Side-chain swaps in a nanobody against a Rhodococcus YCII-related protein

The target was a YCII-related domain-containing protein from Rhodococcus.

Target sequence: MFMVVSTWGELSRKDELQAAETATIARLQREGFIVQGFQRSDGGGGFTVVVEQSLEAAQARLRELPFVQNGVLRLDLFAVTPRAQPTAG

Starting nanobody, numbered sequentially along the chain: EVQLLESGGGLVQPGGSLRLSCAASGRTSSIKSMAWFRQAPGKERELVSEILSSGSTIYADSVKGRFTISRDNSKNTLYLQMNSLKPEDTAVYYCNALTLYRHTLDLYWGQGTLVTVSS

Here is the predicted structure of the unmutated complex.
């Protein structure tokens, strides 16, 4: 399980690439790679929980994103372990 | 920073072969995988083949059995052996390096090398 921290990079092609980015995100969600995403309310970027068998595999899946390929987003990756939650009723 | 220098593109007849090379320089120790992508006119850039630091390889279905990706770690050079070439393989081929350094994922691209398969 990995936390992906995204920040904006070069925005000149953002609008051009938006449809392809949205389609790729939807596919990665259907495949179970992207579990949960959060947009910063201040517009500064986002946080995304992703699941893959290894850091190497997670990196490869993130490279599929048009925004990553074209420098629209800059990503930082952290391996994370869920904390034990109180018993859910 | 990583710099990528591609070579080996050209004009070839259907059924022919080409070998693409990509020399990596700079902060190459942070490279986690290398790949070949291609872009035909009017199409989106697509993954052709990838080699991970583990040595595992991935191929697009359209090139399986015809293309072989390999890497010489001592020379920091990525290769793509392309056999049994078809007109539909015509594209600009791009070398890509994926790096991870202090948690930051970066991608580096070469300038592209043109492969034309035509009779």
């Amino acid at each position: 399980m990995f936390m992906v921290v995204s920040t904006w990079g070069e925005l000149s092609r953002k609008d051009e690439l938006q449809a392809a980015e949205t389609a790729t995100i939807a596919r990665l969600q259907r495949e179970g790679f992207i579990v949960q995403g959060f947009q910063r309310s201040d517009g500064g970027g986002g946080f995304t929980v992703v699941v893959e068998q290894s850091l190497e595999a997670a990196q490869a899946r993130l490279r599929e994103l048009p925004f990553v390929q074209n420098g629209v987003l800059r990503l930082d990756l952290f391996a994370v372990t869920p904390r034990a939650q109180p018993t859910a009723g | 920073e990583v710099q990528l220098l591609e070579s080996g593109g050209g004009l070839v007849q259907p059924g022919g072969s080409l070998r693409l090379s990509c020399a990596a320089s700079g902060r190459t120790s942070s490279i986690k995988s290398m790949a070949w992508f291609r872009q035909a006119p009017g199409k989106e850039r697509e993954l052709v083949s990838e080699i991970l630091s583990s040595g595992s390889t991935i191929y697009a279905d359209s090139v399986k059995g015809r293309f072989t990706i390999s890497r010489d770690n001592s020379k920091n050079t990525l290769y793509l052996q392309m056999n049994s070439l078809k007109p539909e393989d015509t594209a600009v081929y791009y070398c890509n390096a994926l790096t991870l350094y202090r948690h930051t994922l970066d991608l580096y691209w070469g300038q592209g090398t043109l492969v034309t398969v035509s009779s």

All structures and binding outcomes here came from computation, and none was measured.

The first variant was L98H, in the nanobody's CDR3 loop, where leucine rested against Q59 and R63 on a target helix. Predicted binding was much weaker, and the starting design remained the incumbent, the best design so far. No reliable complex emerged. Leucine can cover the hydrocarbon stems of glutamine and arginine, which a flat, polar ring probably did less well.

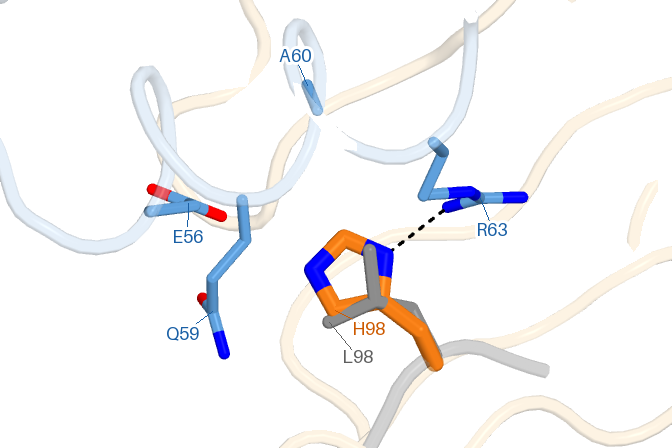
L98H near target E56, Q59, A60 and R63, with the old side chain gray, the new one orange and target residues blue. In every panel, a dashed line is a polar contact in that particular model; some don't hold up in repeat predictions, and the text doesn't count them.

L52H + L105F changed a CDR2 leucine lying against target E56 and a CDR3 leucine nestled among target Q59, L62 and L77. The pair came out far behind in the prediction. Its placement was uncertain, and either ring could have been responsible.

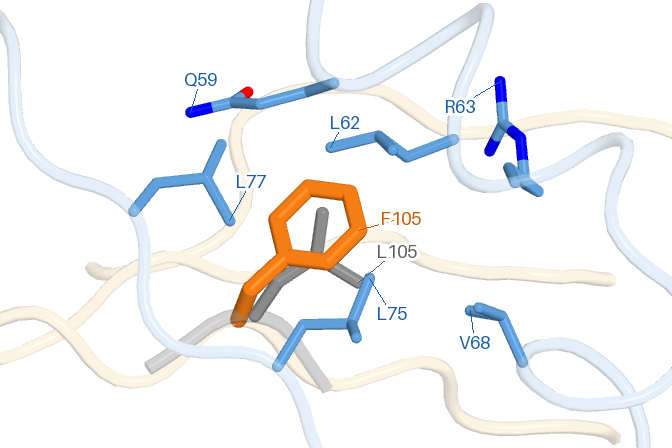
L105F, overlaid on the earlier pose, with target Q59, L62, R63, V68, L75 and L77.

L100I rearranged a CDR3 side chain that touched target L55 and Q59. The result was a predicted loss, with no dependable binding position. Isoleucine is about as hydrophobic as leucine but branches closer to the backbone, so shape or reach probably mattered here.

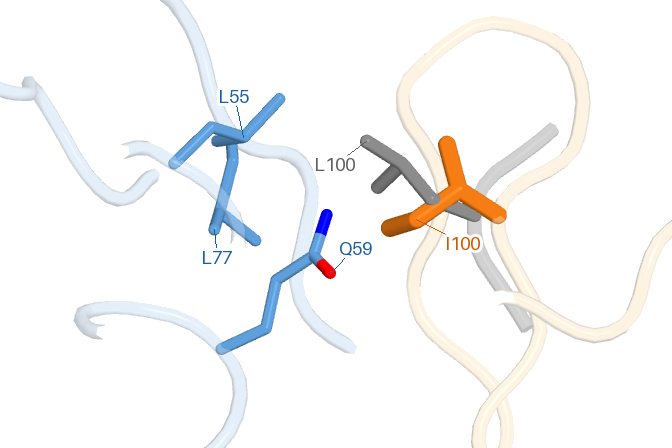
L100I with target L55, Q59 and L77.

E50Q + L107R replaced a CDR2 glutamate that formed a salt bridge with target R63 and a CDR3 leucine that contacted target R63, V68 and Q69. This was predicted to be very harmful, and the docking was unresolved. Removing a negative charge and adding a positive one could each be unfavorable beside an arginine, but their effects could not be separated.

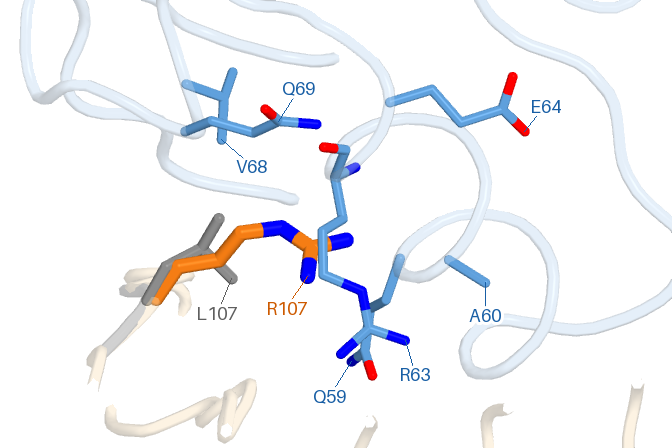
L107R, overlaid on the earlier pose, with target Q59, A60, R63, E64, V68 and Q69.

H103F altered a CDR3 residue that lay against L77 and F78 on a target strand and made a backbone-to-backbone hydrogen bond with L77. A large predicted loss followed, without a trustworthy complex. Phenylalanine might seem suited to such hydrophobic neighbors, but histidine's smaller size or polar nitrogens may have been needed.

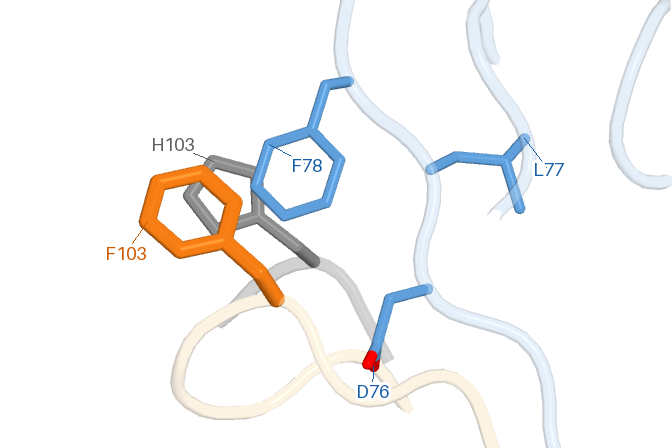
H103F with target D76, L77 and F78.

A35I enlarged a CDR1 alanine that only grazed target R63. The variant fell far behind in the prediction and found no convincing position on the target. The extra bulk may have crowded the arginine or the nanobody side chains around it. A light contact need not mean there is room to spare.

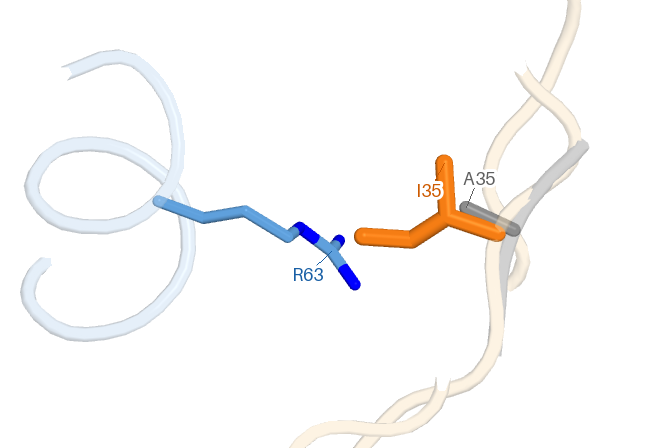
A35I, overlaid on the earlier pose, with target R63.

L98K returned to the nanobody leucine resting on target Q59 and R63. Predicted binding was again much weaker, and the arrangement of the chains was unclear. Lysine's charge may have been repelled by R63, though the histidine result suggested that simply losing leucine's nonpolar shape was costly.

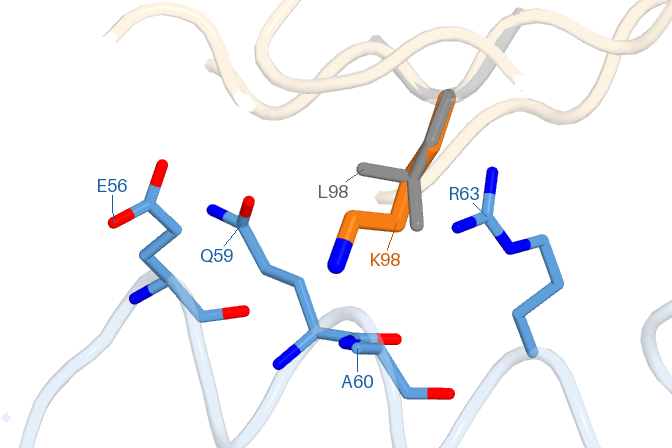
L98K with target E56, Q59, A60 and R63.

S53R + L100F changed a CDR2 serine that hydrogen-bonded to target E56 and the CDR3 leucine touching target L55 and Q59. The pair brought a large predicted gain and became the incumbent. The new phenylalanine kept leucine's partners and also reached target L77, while the new arginine had no consistent contact. Elsewhere, nanobody K32 left target Q59, and nanobody L52 and S54 lost contacts with target E56. A ring spanning the target's helix and strand was a plausible source of the gain, although neither swap was tested alone.

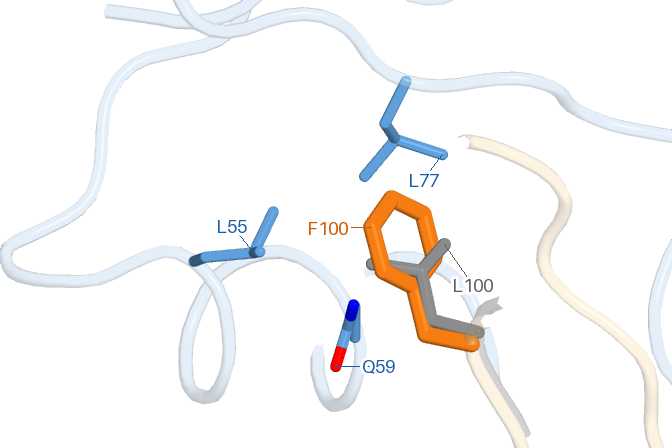
L100F with target L55, Q59 and L77.

L105F was next tried by itself on the new incumbent. The leucine sat among target Q59, L62 and L77, with its backbone bonded to that of target L75. The swap was predicted to be strongly harmful. Yet phenylalanine retained these interactions and added packing against target V68 and L75, so the contacts did not explain the loss. Perhaps the larger ring fitted only with strain.

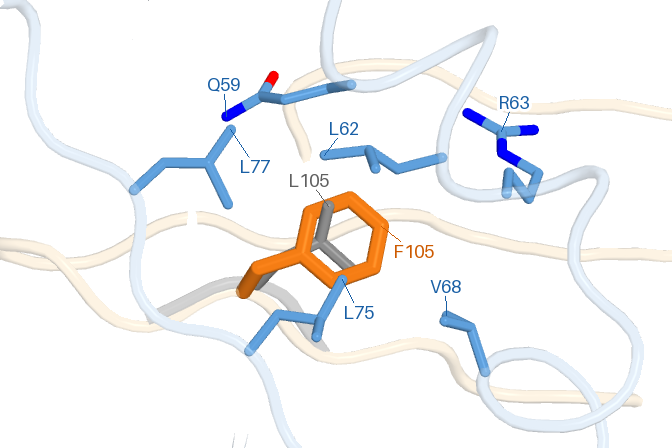
L105F with target Q59, L62, R63, V68, L75 and L77.

A35I + H103I combined swaps at the alanine skimming target R63 and at the histidine, which now leaned on target F78 while keeping its backbone bond to target L77. The outcome was a large predicted loss, with no credible docking. A35I had already done poorly alone, so little could be learned about isoleucine at nanobody position 103.

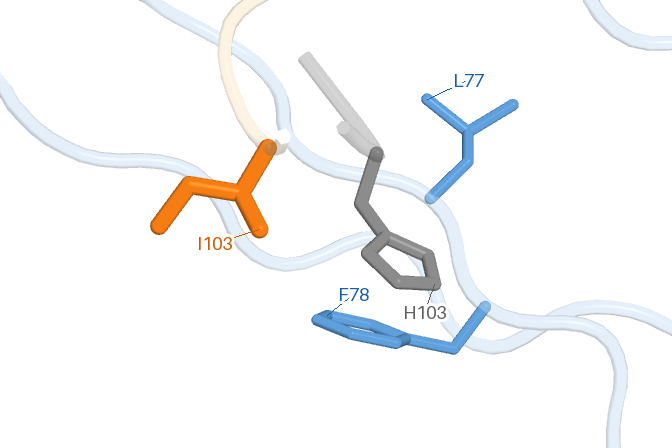
H103I, overlaid on the earlier pose, with target L77 and F78.

S33K + L105F replaced a CDR1 serine that hydrogen-bonded to target R63, along with the leucine among target Q59, L62 and L77. It came out far behind in the prediction, its binding position unsettled. A long, positive lysine seemed a poor neighbor for arginine, but L105F alone could have accounted for the result.

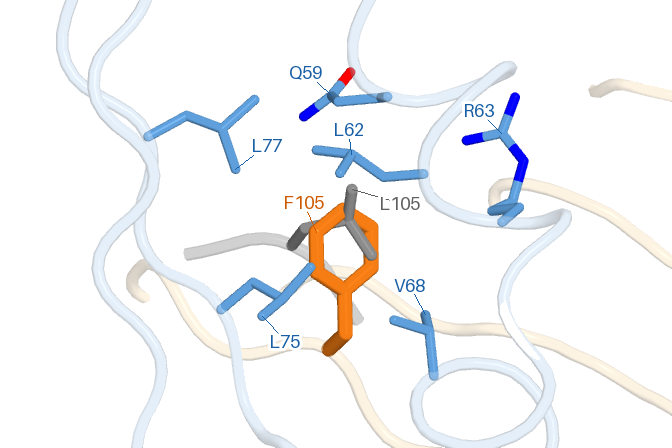
L105F with target Q59, L62, R63, V68, L75 and L77.

S33L changed only that serine, the hydrogen-bond partner of target R63. Predicted binding was far weaker, and no firm complex was obtained. Leucine, like lysine, is larger than serine and lacks its hydroxyl, which suggested that this position needed a small polar group.

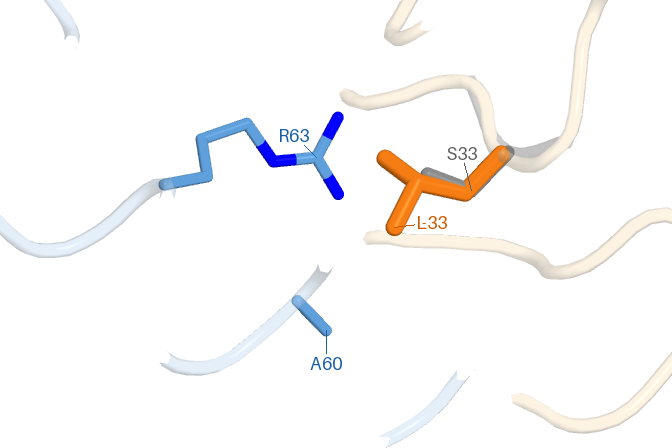
S33L, overlaid on the earlier pose, with target A60 and R63.

N96L replaced a CDR3 asparagine that also hydrogen-bonded to target R63. This gave a large predicted loss and left the placement in doubt. Leucine is roughly similar in shape but cannot accept a hydrogen bond, so the arginine's charged tip probably lost a needed partner.

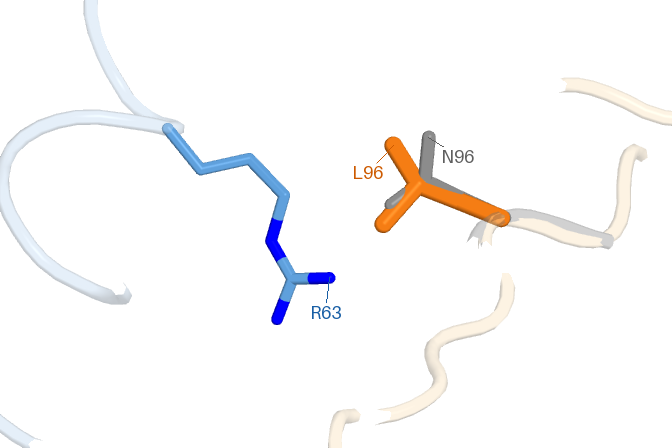
N96L, overlaid on the earlier pose, with target R63.

T104A trimmed a CDR3 threonine that had hydrogen-bonded to target D76 in the starting design. The variant came out ahead in the prediction and became the incumbent. Alanine only brushed target L75 and D76, so the contacts offered no clear explanation. An exposed hydrogen bond competes with water and may be worth little, and the smaller residue may have let its neighbors settle against the target strand.

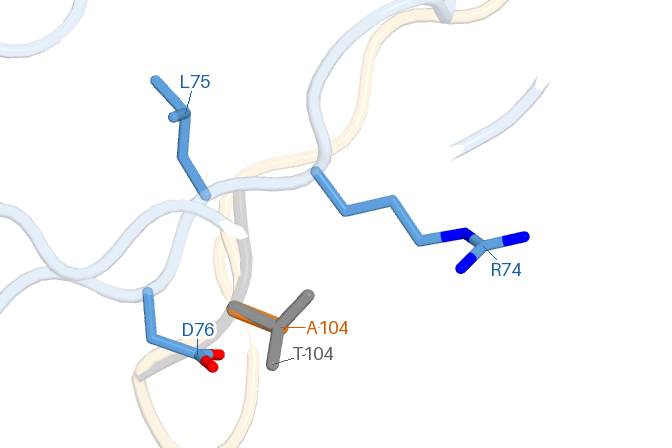
T104A with target R74, L75 and D76.

N96W revisited the nanobody asparagine bonded to target R63. The swap was predicted to be very harmful, and no clear binding arrangement appeared. Tryptophan can stack on arginine, but it is bulky and, like leucine, lacks asparagine's accepting oxygen. Both results pointed to a need for that compact polar group.

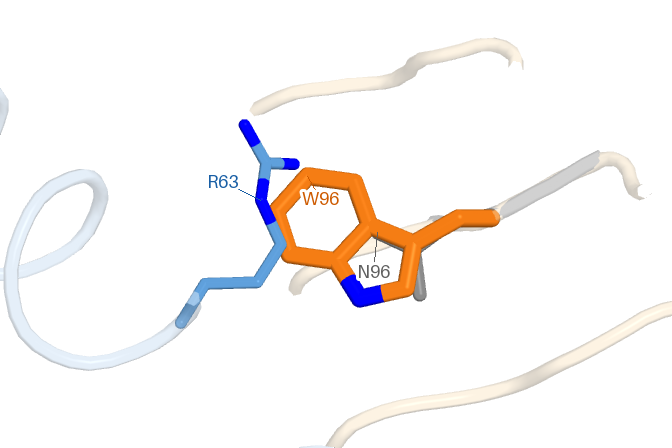
N96W, overlaid on the earlier pose, with target R63.

L98V shortened the nanobody leucine that covered target Q59 and R63. A large predicted loss resulted. Valine still touched R63 but no longer reached Q59, and nanobody L105 lost its contact with target L62. Taken with histidine and lysine, this suggested that the position needed leucine's length as well as its nonpolar character.

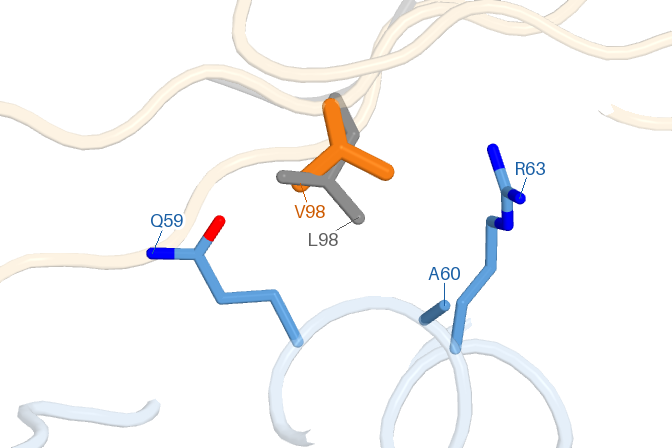
L98V with target Q59, A60 and R63.

F100A removed the nanobody ring lying across target L55, Q59 and L77. Predicted binding was much weaker. Alanine scarcely reached Q59, and nanobody L107 lost contact with target Q69. New backbone hydrogen bonds, from nanobody R53 and S54 to target E56 and from nanobody A104 to target D76, did not compensate. The ring's hydrophobic coverage therefore appeared important to the incumbent.

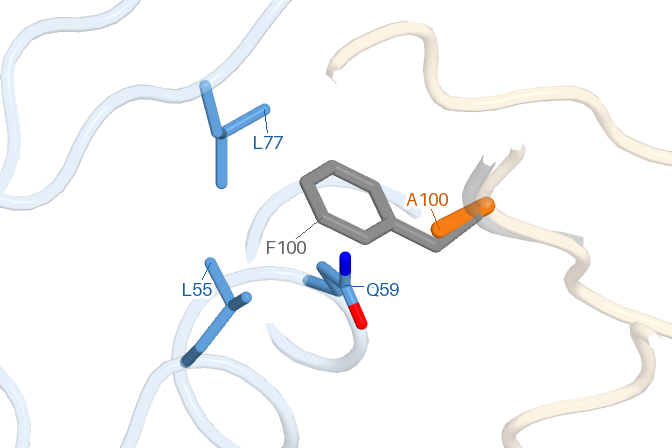
F100A with target L55, Q59 and L77.

L52K changed the CDR2 leucine, which in this incumbent again lay against target E56. The swap was predicted to be harmless but no help, and it was not kept. Lysine formed no lasting contact despite the nearby negative charge, while nanobody H103 regained packing against target L77. The leucine's contact probably contributed little.

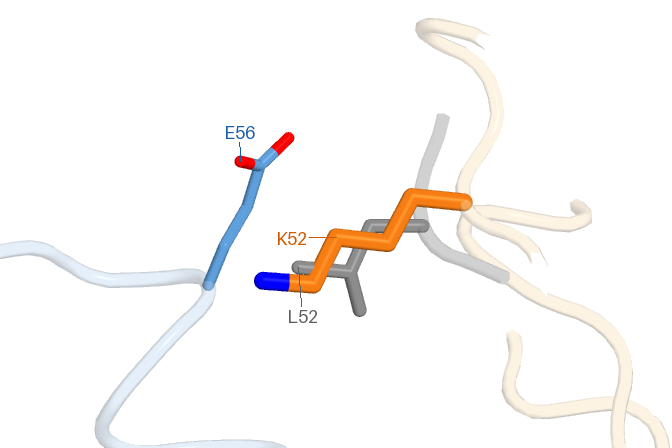
L52K with target E56.

I58N replaced a CDR2 isoleucine that had no persistent contact with the target. It produced a predicted gain and became the incumbent. Asparagine lightly touched target R61, and nanobody S54 gained backbone and side-chain hydrogen bonds to target E56. A polar residue may have suited this charged edge better or helped CDR2 settle, but the direct contact was too slight to establish a cause.

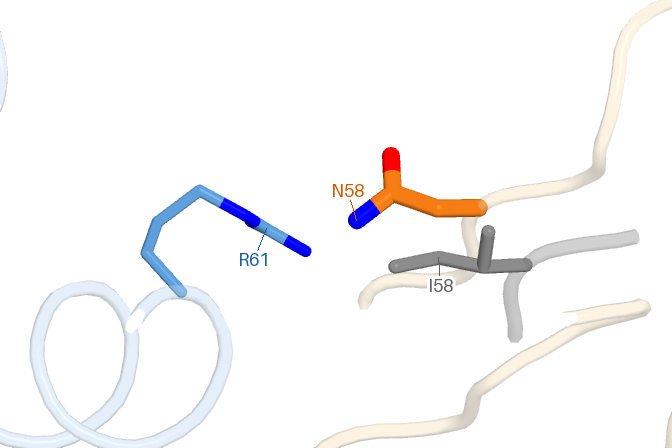
I58N with target R61.

The best design overall carried S53R + I58N + L100F + T104A. It came out far ahead of the starting nanobody in the prediction, with a confidently modelled interface.

Final sequence: EVQLLESGGGLVQPGGSLRLSCAASGRTSSIKSMAWFRQAPGKERELVSEILRSGSTNYADSVKGRFTISRDNSKNTLYLQMNSLKPEDTAVYYCNALTFYRHALDLYWGQGTLVTVSS

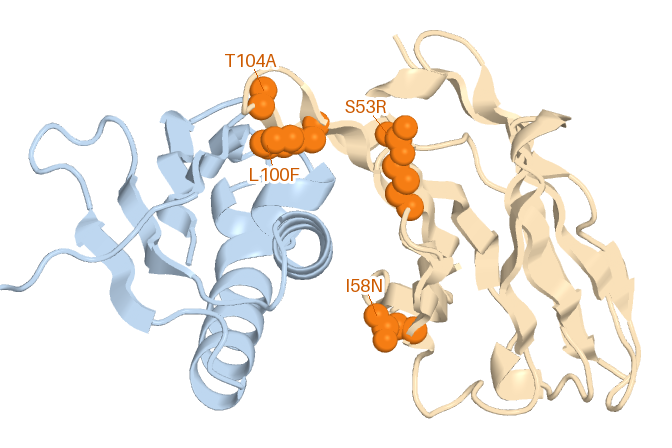
The whole final complex, with the target pale blue, the nanobody pale orange and side chains that differ from the start as orange spheres.

Against this target, the predictions favor a binder built around target R63. Nanobody S33 and N96 supplied compact hydrogen-bond partners, E50 formed salt bridges with both R63 and target R61, and F37, L98 and L107 packed against R63. Small A35 appeared to leave the necessary room. Bulkier or nonpolar replacements for the hydrogen-bond partners are best avoided, and probably so is added positive charge nearby.

The predictions also favor well-fitted hydrophobic side chains from CDR3: leucine at 98 over target Q59, phenylalanine at 100 across target L55, Q59 and L77, and leucine at 105 against target L62 and L77. Shortening 98 or 100, or enlarging 105 to phenylalanine, brought large predicted losses. Nanobody H103 and L105 made backbone bonds to the target strand, with histidine preferred at 103 and alanine over threonine at 104. Framework residues R45 and W109 contacted target N70 and Q69, respectively, but were never varied.

CDR2 was more forgiving near target E56, and asparagine was favored over isoleucine at nanobody position 58. Overall, the predictions favor preserving the polar partners of target R63 and matching the shape of the hydrophobic patch beside it, rather than simply adding contacts.